Mutating a nanobody against an archaeal PadR domain protein

The target is an archaeal protein annotated as transcription regulator PadR N-terminal domain-containing protein.

Target sequence: MKRGRPVSSQIRQNIIEILYFLGKSYGYDIYKVYMAVFPKITMRSVYYQLRKGVELEELKVERVIKEKGNYSWGSEAEKIYYKLGANAKPSGDKRIREYLEKIGKHGKD

Starting nanobody, numbered sequentially rather than by an antibody scheme: QVQLQESGGGLVQAGGSLRLSCAASGTPFSLAVLGWYRQAPGKERELVASINTEDYTVYADSVKGRFTISRDNAKNTVYLQMNSLKPEDTAVYYCAVLVILLRRGLTVYDYWGQGTQVTVSS

Folding the sequences together gives this model.
Amino acid sequence: MKRGRPVSSQIRQNIIEILYFLGKSYGYDIYKVYMAVFPKITMRSVYYQLRKGVELEELKVERVIKEKGNYSWGSEAEKIYYKLGANAKPSGDKRIREYLEKIGKHGKD
Amino acid sequence: QVQLQESGGGLVQAGGSLRLSCAASGTPFSLAVLGWYRQAPGKERELVASINTEDYTVYADSVKGRFTISRDNAKNTVYLQMNSLKPEDTAVYYCAVLVILLRRGLTVYDYWGQGTQVTVSS
């Protein structure tokens, strides 16, 4: 009885929900939020779903930042910023909002 | 500190329109994910509409095509245009700042207005 939504499509939807709240961001930043809110995935899965999202027009590349020199960690040398694309269907997932509230400061309790 | 002031509520006949406004002091709306929530008597507060920093919008299914959220960052104001109103839209409507995106990551405050009553008569 494992006929639920495919894991890969849920991962991409979760990324869409993250970008709805962040506006725009890059892969490692998205991954950090993902790992804090949702069941664990790999960085490779995040980048795969980001590329797939661009192919499906659910995501759009905002800009690419490249740094010169011997950057030892590749994510900053290939900082590709993503935002929502025309086919994105965010729902405003409360789990992400609640996480963001937890790491911020409330004005009152 | 953020203060939110809603206006524009009232009594309207079914099929009519209202425009809610929410002005803020204390934070620029250009850095915020903003929302309108409503709460009918005996029900939980529900999201009606939200708008993110890139102007993407989310609507509850019950209001799609009838309600439009928008913002005017110069006036630090968010609006909810409510058309084709129905009696089931009767509720207290709340303006909210859901997320504030600041430099160096996410500093998040969850601010709510006091609410404005919308009553739709049949």

All structures and binding changes here are computed predictions, not measurements.

The first candidate changes Y to L at position 109 in CDR3, where the tyrosine has no steady contact with the target. The predicted verdict is an improved binder. The leucine has no steady contact either. An unfavorable approach between the negative charges of binder D110 and target E101 disappears, which may help, but the contacts offer no firm explanation. This candidate becomes the reference, the design on which further mutations are made.

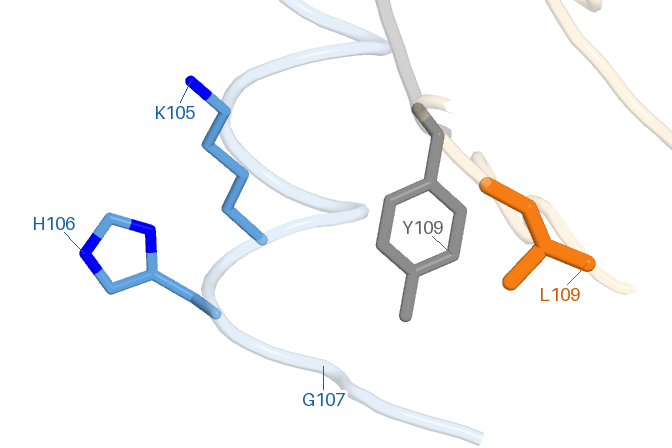
Y to L at position 109 near target K105, H106 and G107, with the old side chain in gray, the new one in orange and target residues in blue. These views use one predicted model apiece and draw its polar contacts as dashes; the discussion ignores those that don't recur across predictions.

The next candidate pairs L to Y at position 101 with V to L at position 108, both in CDR3. Binder L101 rests against target L22, and binder V108 against target L100 and E101. According to the structural model, the pair decreases binding. The tyrosine contacts target F21 and L22 and hydrogen bonds to their backbone, but the new leucine leaves the valine's partners and only grazes target G104 and K108. That loss may outweigh the gains, though neither mutation is tested alone. Both are discarded.

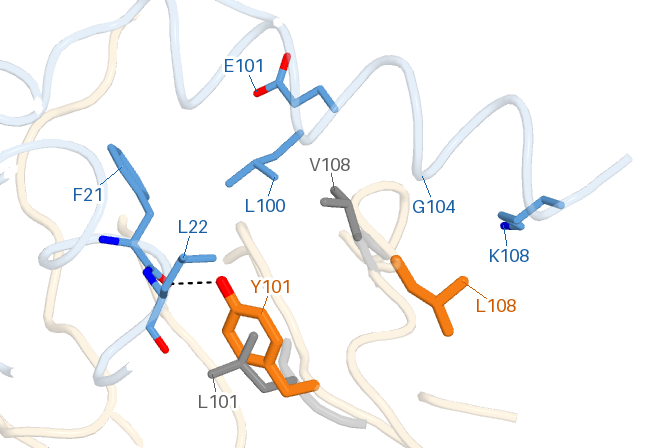
L to Y at position 101 and V to L at position 108, with target F21, L22, L100 and E101.

Consider V to T at position 108, again replacing the valine that lies against target L100 and E101. Predicted affinity is about the same as the reference's. Threonine keeps both contacts and adds a hydrogen bond to the backbone of target L100. It has nearly the shape of valine, and the new bond may merely repay the cost of taking a hydroxyl out of water. The reference keeps valine.

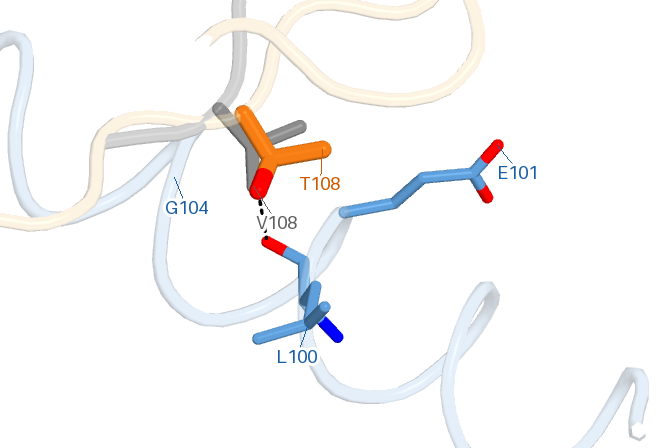
V to T at position 108, with target L100, E101 and G104.

Next comes V to Y at position 58 in CDR2, where the valine nestles against target Y20, P90, S91 and G92. Our model suggests that this greatly hinders recognition of the target. The variant cannot be placed reliably, so its contacts are unknown. A space that suits valine is plausibly too tight for an aromatic ring, and the mutation is dropped.

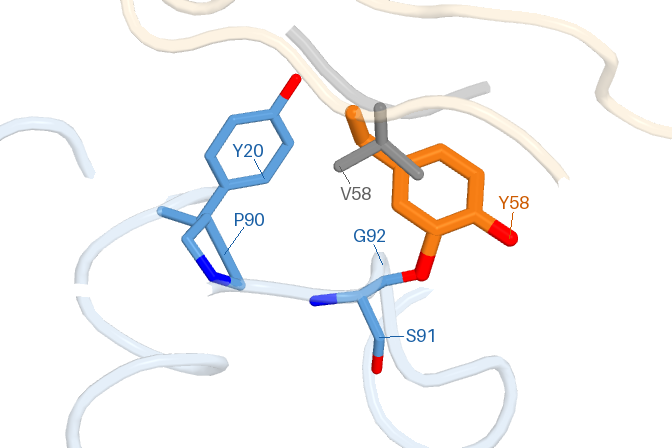
V to Y at position 58, with target Y20, P90, S91 and G92.

Another candidate combines R to H at position 104 with V to I at position 108. This CDR3 arginine has no lasting target contact, while the valine touches target L100 and E101. The pair leaves the predicted hold on the target looser. Histidine finds no partner, and isoleucine keeps target L100 but trades E101 for G104. Both larger residues tried at 108 lose the E101 contact, hinting that valine's size fits best, but each comes with a second mutation. The reference stands.

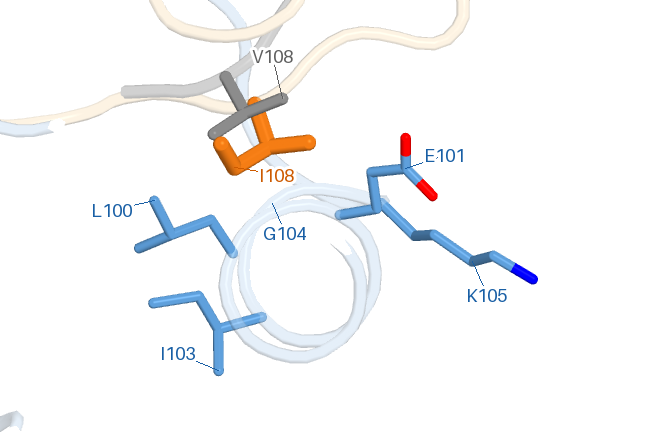
V to I at position 108, with target L100, E101 and G104.

The following candidate changes S to I at position 50 in CDR2. The serine hydrogen bonds to target Y20, including through the backbone. The predicted verdict is a severely impaired binder. No dependable bound arrangement emerges. Isoleucine removes the hydroxyl and adds branched bulk, either of which could disrupt the fit around target Y20. Serine stays.

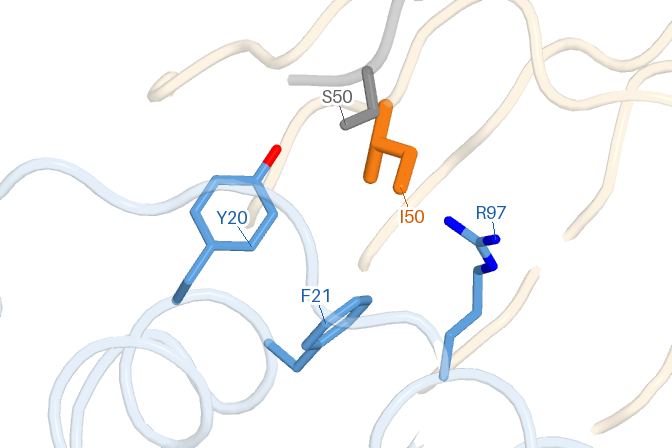
S to I at position 50, with target Y20, F21 and R97.

Nearby in CDR2, N to L at position 52 replaces an asparagine that lies against target Y20 and hydrogen bonds to its backbone. According to the structural model, binding decreases sharply. The variant's position on the target is uncertain. Leucine is similar in size but its side chain cannot hydrogen bond, suggesting that the amide matters here. The mutation is not kept.

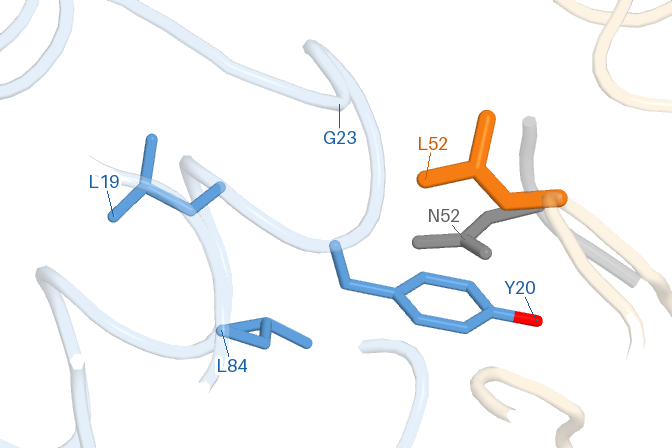
N to L at position 52, with the variant laid onto the earlier design's pose beside target L19, Y20, G23 and L84.

Now consider D to G at position 55, a CDR2 residue with no steady target contact. Predicted affinity is neither clearly raised nor lowered. Glycine also makes no contact, so this side chain probably contributes little. Binder D110 again approaches target E101, without an evident net penalty. The reference is unchanged.

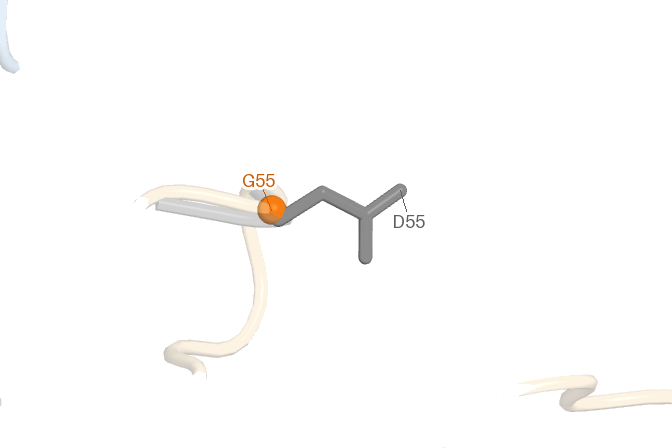
D to G at position 55, with no target residue close enough to be drawn.

With S to M at position 50, the next candidate replaces the serine that hydrogen bonds to target Y20. Our model suggests that this hinders recognition. Methionine loses those bonds and reaches target F21 and G92 instead. Binder Y56 gains a backbone hydrogen bond to target Y20, while binder D110 nears the like charge of target E101. The flexible methionine can apparently be accommodated where isoleucine cannot, yet it does not make up for the serine and is discarded.

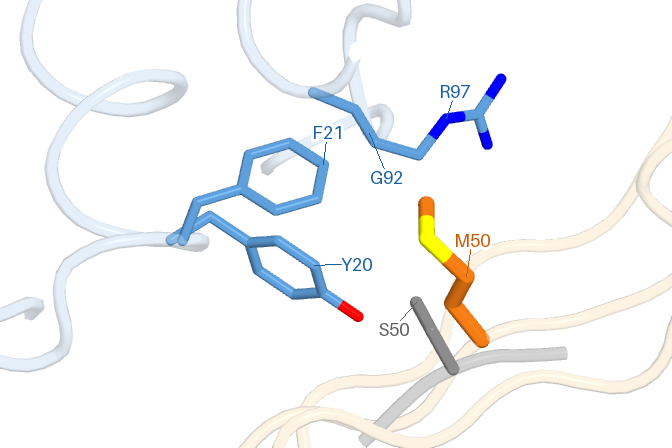
S to M at position 50, with target Y20, F21, G92 and R97.

S to T at position 50 adds just a methyl group to the same partner of target Y20. It leaves the predicted hold far looser. The model settles on no trustworthy complex. Since threonine retains a hydroxyl, that group alone is evidently insufficient, and branching next to the backbone, shared with isoleucine, may be the obstacle. The reference keeps serine.

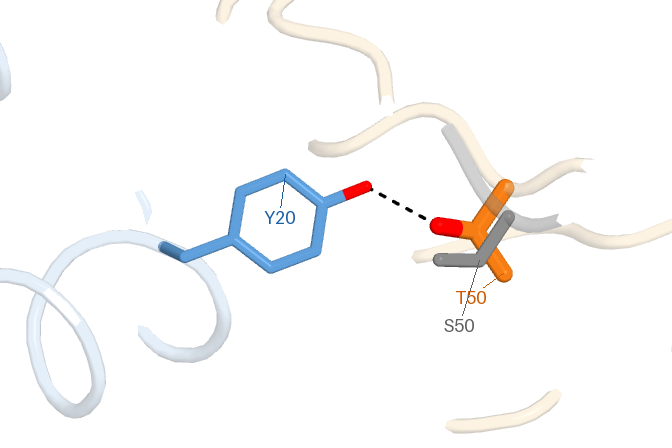
S to T at position 50, with target Y20.

S to N at position 50 swaps the serine bonded to target Y20 for an amide. The predicted verdict is a much poorer binder. Again the placement is unreliable. Polar and nonpolar replacements have all fared worse, and all are larger than serine, so the site probably needs both its small size and its hydrogen bonding geometry. This mutation is also set aside.

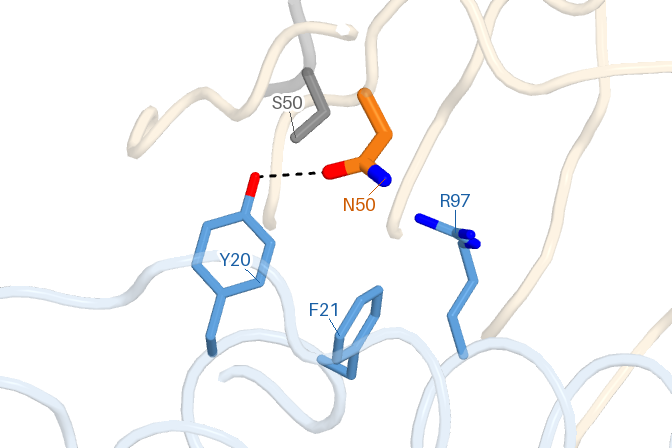
S to N at position 50, with target Y20, F21 and R97.

The next candidate changes E to M at position 54 in CDR2, where the glutamate forms a salt bridge with target K83. According to the structural model, binding increases greatly. Methionine only brushes target G23 and K83, but the whole nanobody shifts. In CDR3, binder L98 gains contact with target F21, and binder I100 with target F21 and L22, while binder V99 leaves target L100. An exposed salt bridge is often worth little, and giving this one up may allow better hydrophobic packing elsewhere. This candidate becomes the reference.

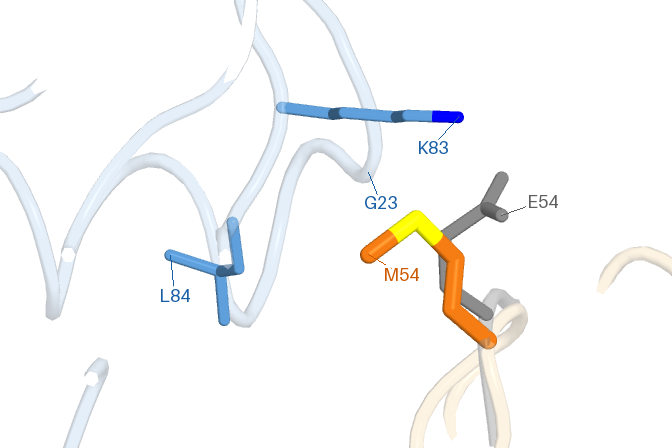
E to M at position 54, with target G23, K83 and L84.

Consider I to V at position 51 in CDR2 together with Y to L at position 111 in CDR3. In the reference, the isoleucine has a backbone hydrogen bond with target Y20, and the tyrosine lies against target G107. Predicted affinity is much lower. Valine retains only a faint contact with target Y20, and leucine has no steady partner. The nanobody moves, gaining contacts with target L22 and E101 but pulling binder V58 off target P90 and binder L98 and I100 off target F21. Those losses probably matter, though the two mutations cannot be separated here. Neither is kept.

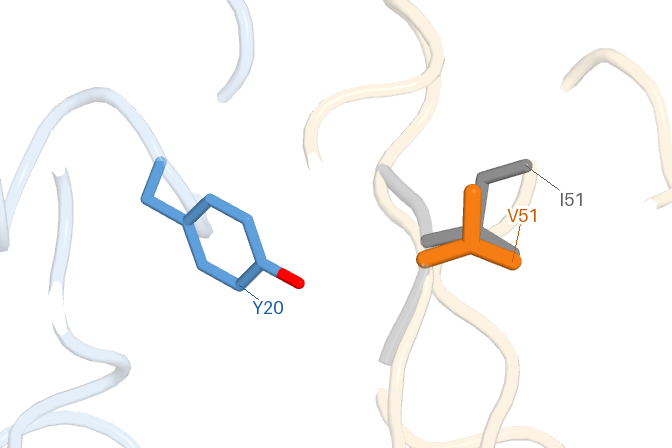
I to V at position 51, with target Y20.

Another pair is N to Y at position 52 and L to Y at position 109. The asparagine contacts target Y20 and bonds to its backbone, and the leucine now touches target K105. Our model suggests that the pair strongly hinders recognition. No credible binding position is found. Losing the amide at 52 would fit the earlier leucine result, but restoring tyrosine at 109 may also contribute. The reference stands.

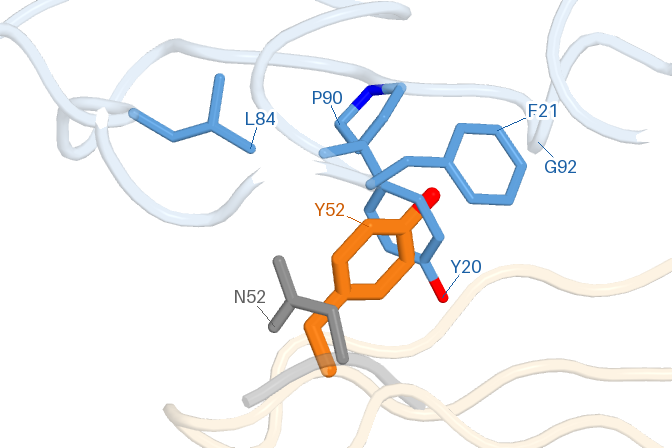
N to Y at position 52, with the variant laid onto the earlier design's pose beside target Y20, F21, L84 and P90.

The following candidate combines Y to W at position 56 in CDR2 with L to M at position 98 in CDR3. The tyrosine touches target Y20 and L84 and hydrogen bonds to the backbone of L84 and G85, while the leucine contacts target F21, R97 and L100. The pair leaves the predicted hold tighter. Tryptophan gives up those hydrogen bonds but spreads across target Y20, L84, G85, A86, A88 and P90. Methionine keeps target R97 and L100 and exchanges F21 for E101. Binder M54 settles against target G23, although CDR3 loses contacts with target L22, K105 and G107. The broader ring is a plausible source of the gain, but neither mutation is isolated. Both enter the reference.

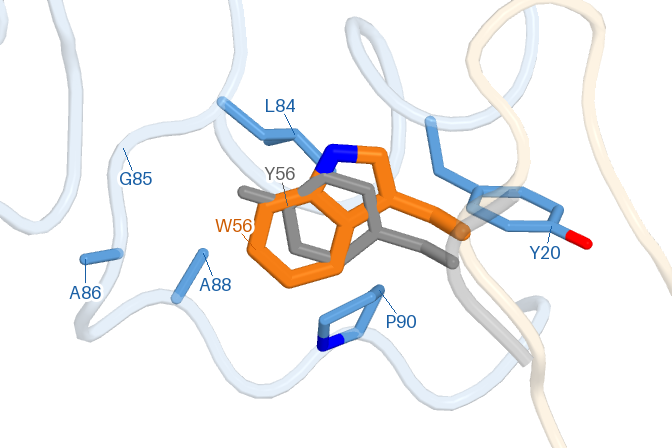
Y to W at position 56, with target Y20, L84, G85, A86, A88 and P90.

Next is Y to N at position 111, where the tyrosine now only skims target H106. The predicted verdict is a greatly impaired binder. Asparagine has no steady contact, and the nanobody shifts. Binder V58 gains target G92, but framework Y37 loses its hydrogen bond to target R97, binder S50 loses packing against target Y20, and binder M98 leaves target E101. So light a contact does not explain so large a drop. The ring may instead support the shape of CDR3, which would also fit the earlier pair containing leucine here. Tyrosine stays.

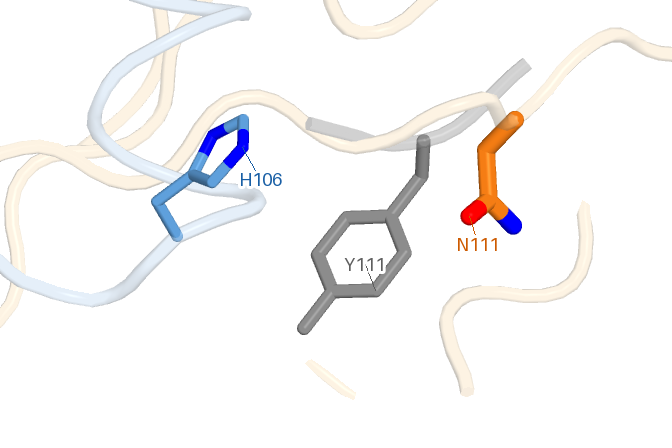
Y to N at position 111, with target H106.

The best design overall carries E to M at position 54, Y to W at position 56, L to M at position 98 and Y to L at position 109. It is predicted to bind far better than the starting nanobody, with a confidently modelled interface.

Final sequence: QVQLQESGGGLVQAGGSLRLSCAASGTPFSLAVLGWYRQAPGKERELVASINTMDWTVYADSVKGRFTISRDNAKNTVYLQMNSLKPEDTAVYYCAVMVILLRRGLTVLDYWGQGTQVTVSS

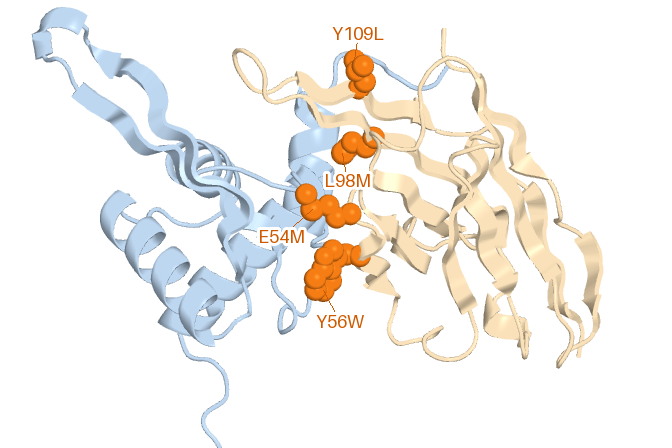
The final complex, with the target in pale blue, the binder in pale orange and side chains that differ from the start as orange spheres.

Against this target, the predictions favor a close fit of CDR2 around target Y20: a small serine at binder position 50, an asparagine at 52, the backbone hydrogen bond of I51 and a compact valine at 58. They prefer methionine to glutamate at 54, beside target G23, K24 and K83. They also favor tryptophan at 56, over the target's L84 to P90 stretch, when paired with methionine at 98, against target R97, L100 and E101.

Hydrophobic binder residues V33, I100 and L102 cover target F21 and L22, and valine or the similarly shaped threonine suits position 108 beside target L100. Binder Y37 and D110 engage target R97, and binder E44 pairs with target K94, though these polar contacts are not tested directly. The predictions favor leucine at 109 and tyrosine at 111 despite their sparse contacts. They argue against enlarging position 50, replacing the amide at 52, putting a bulky ring at 58 or removing the ring at 111.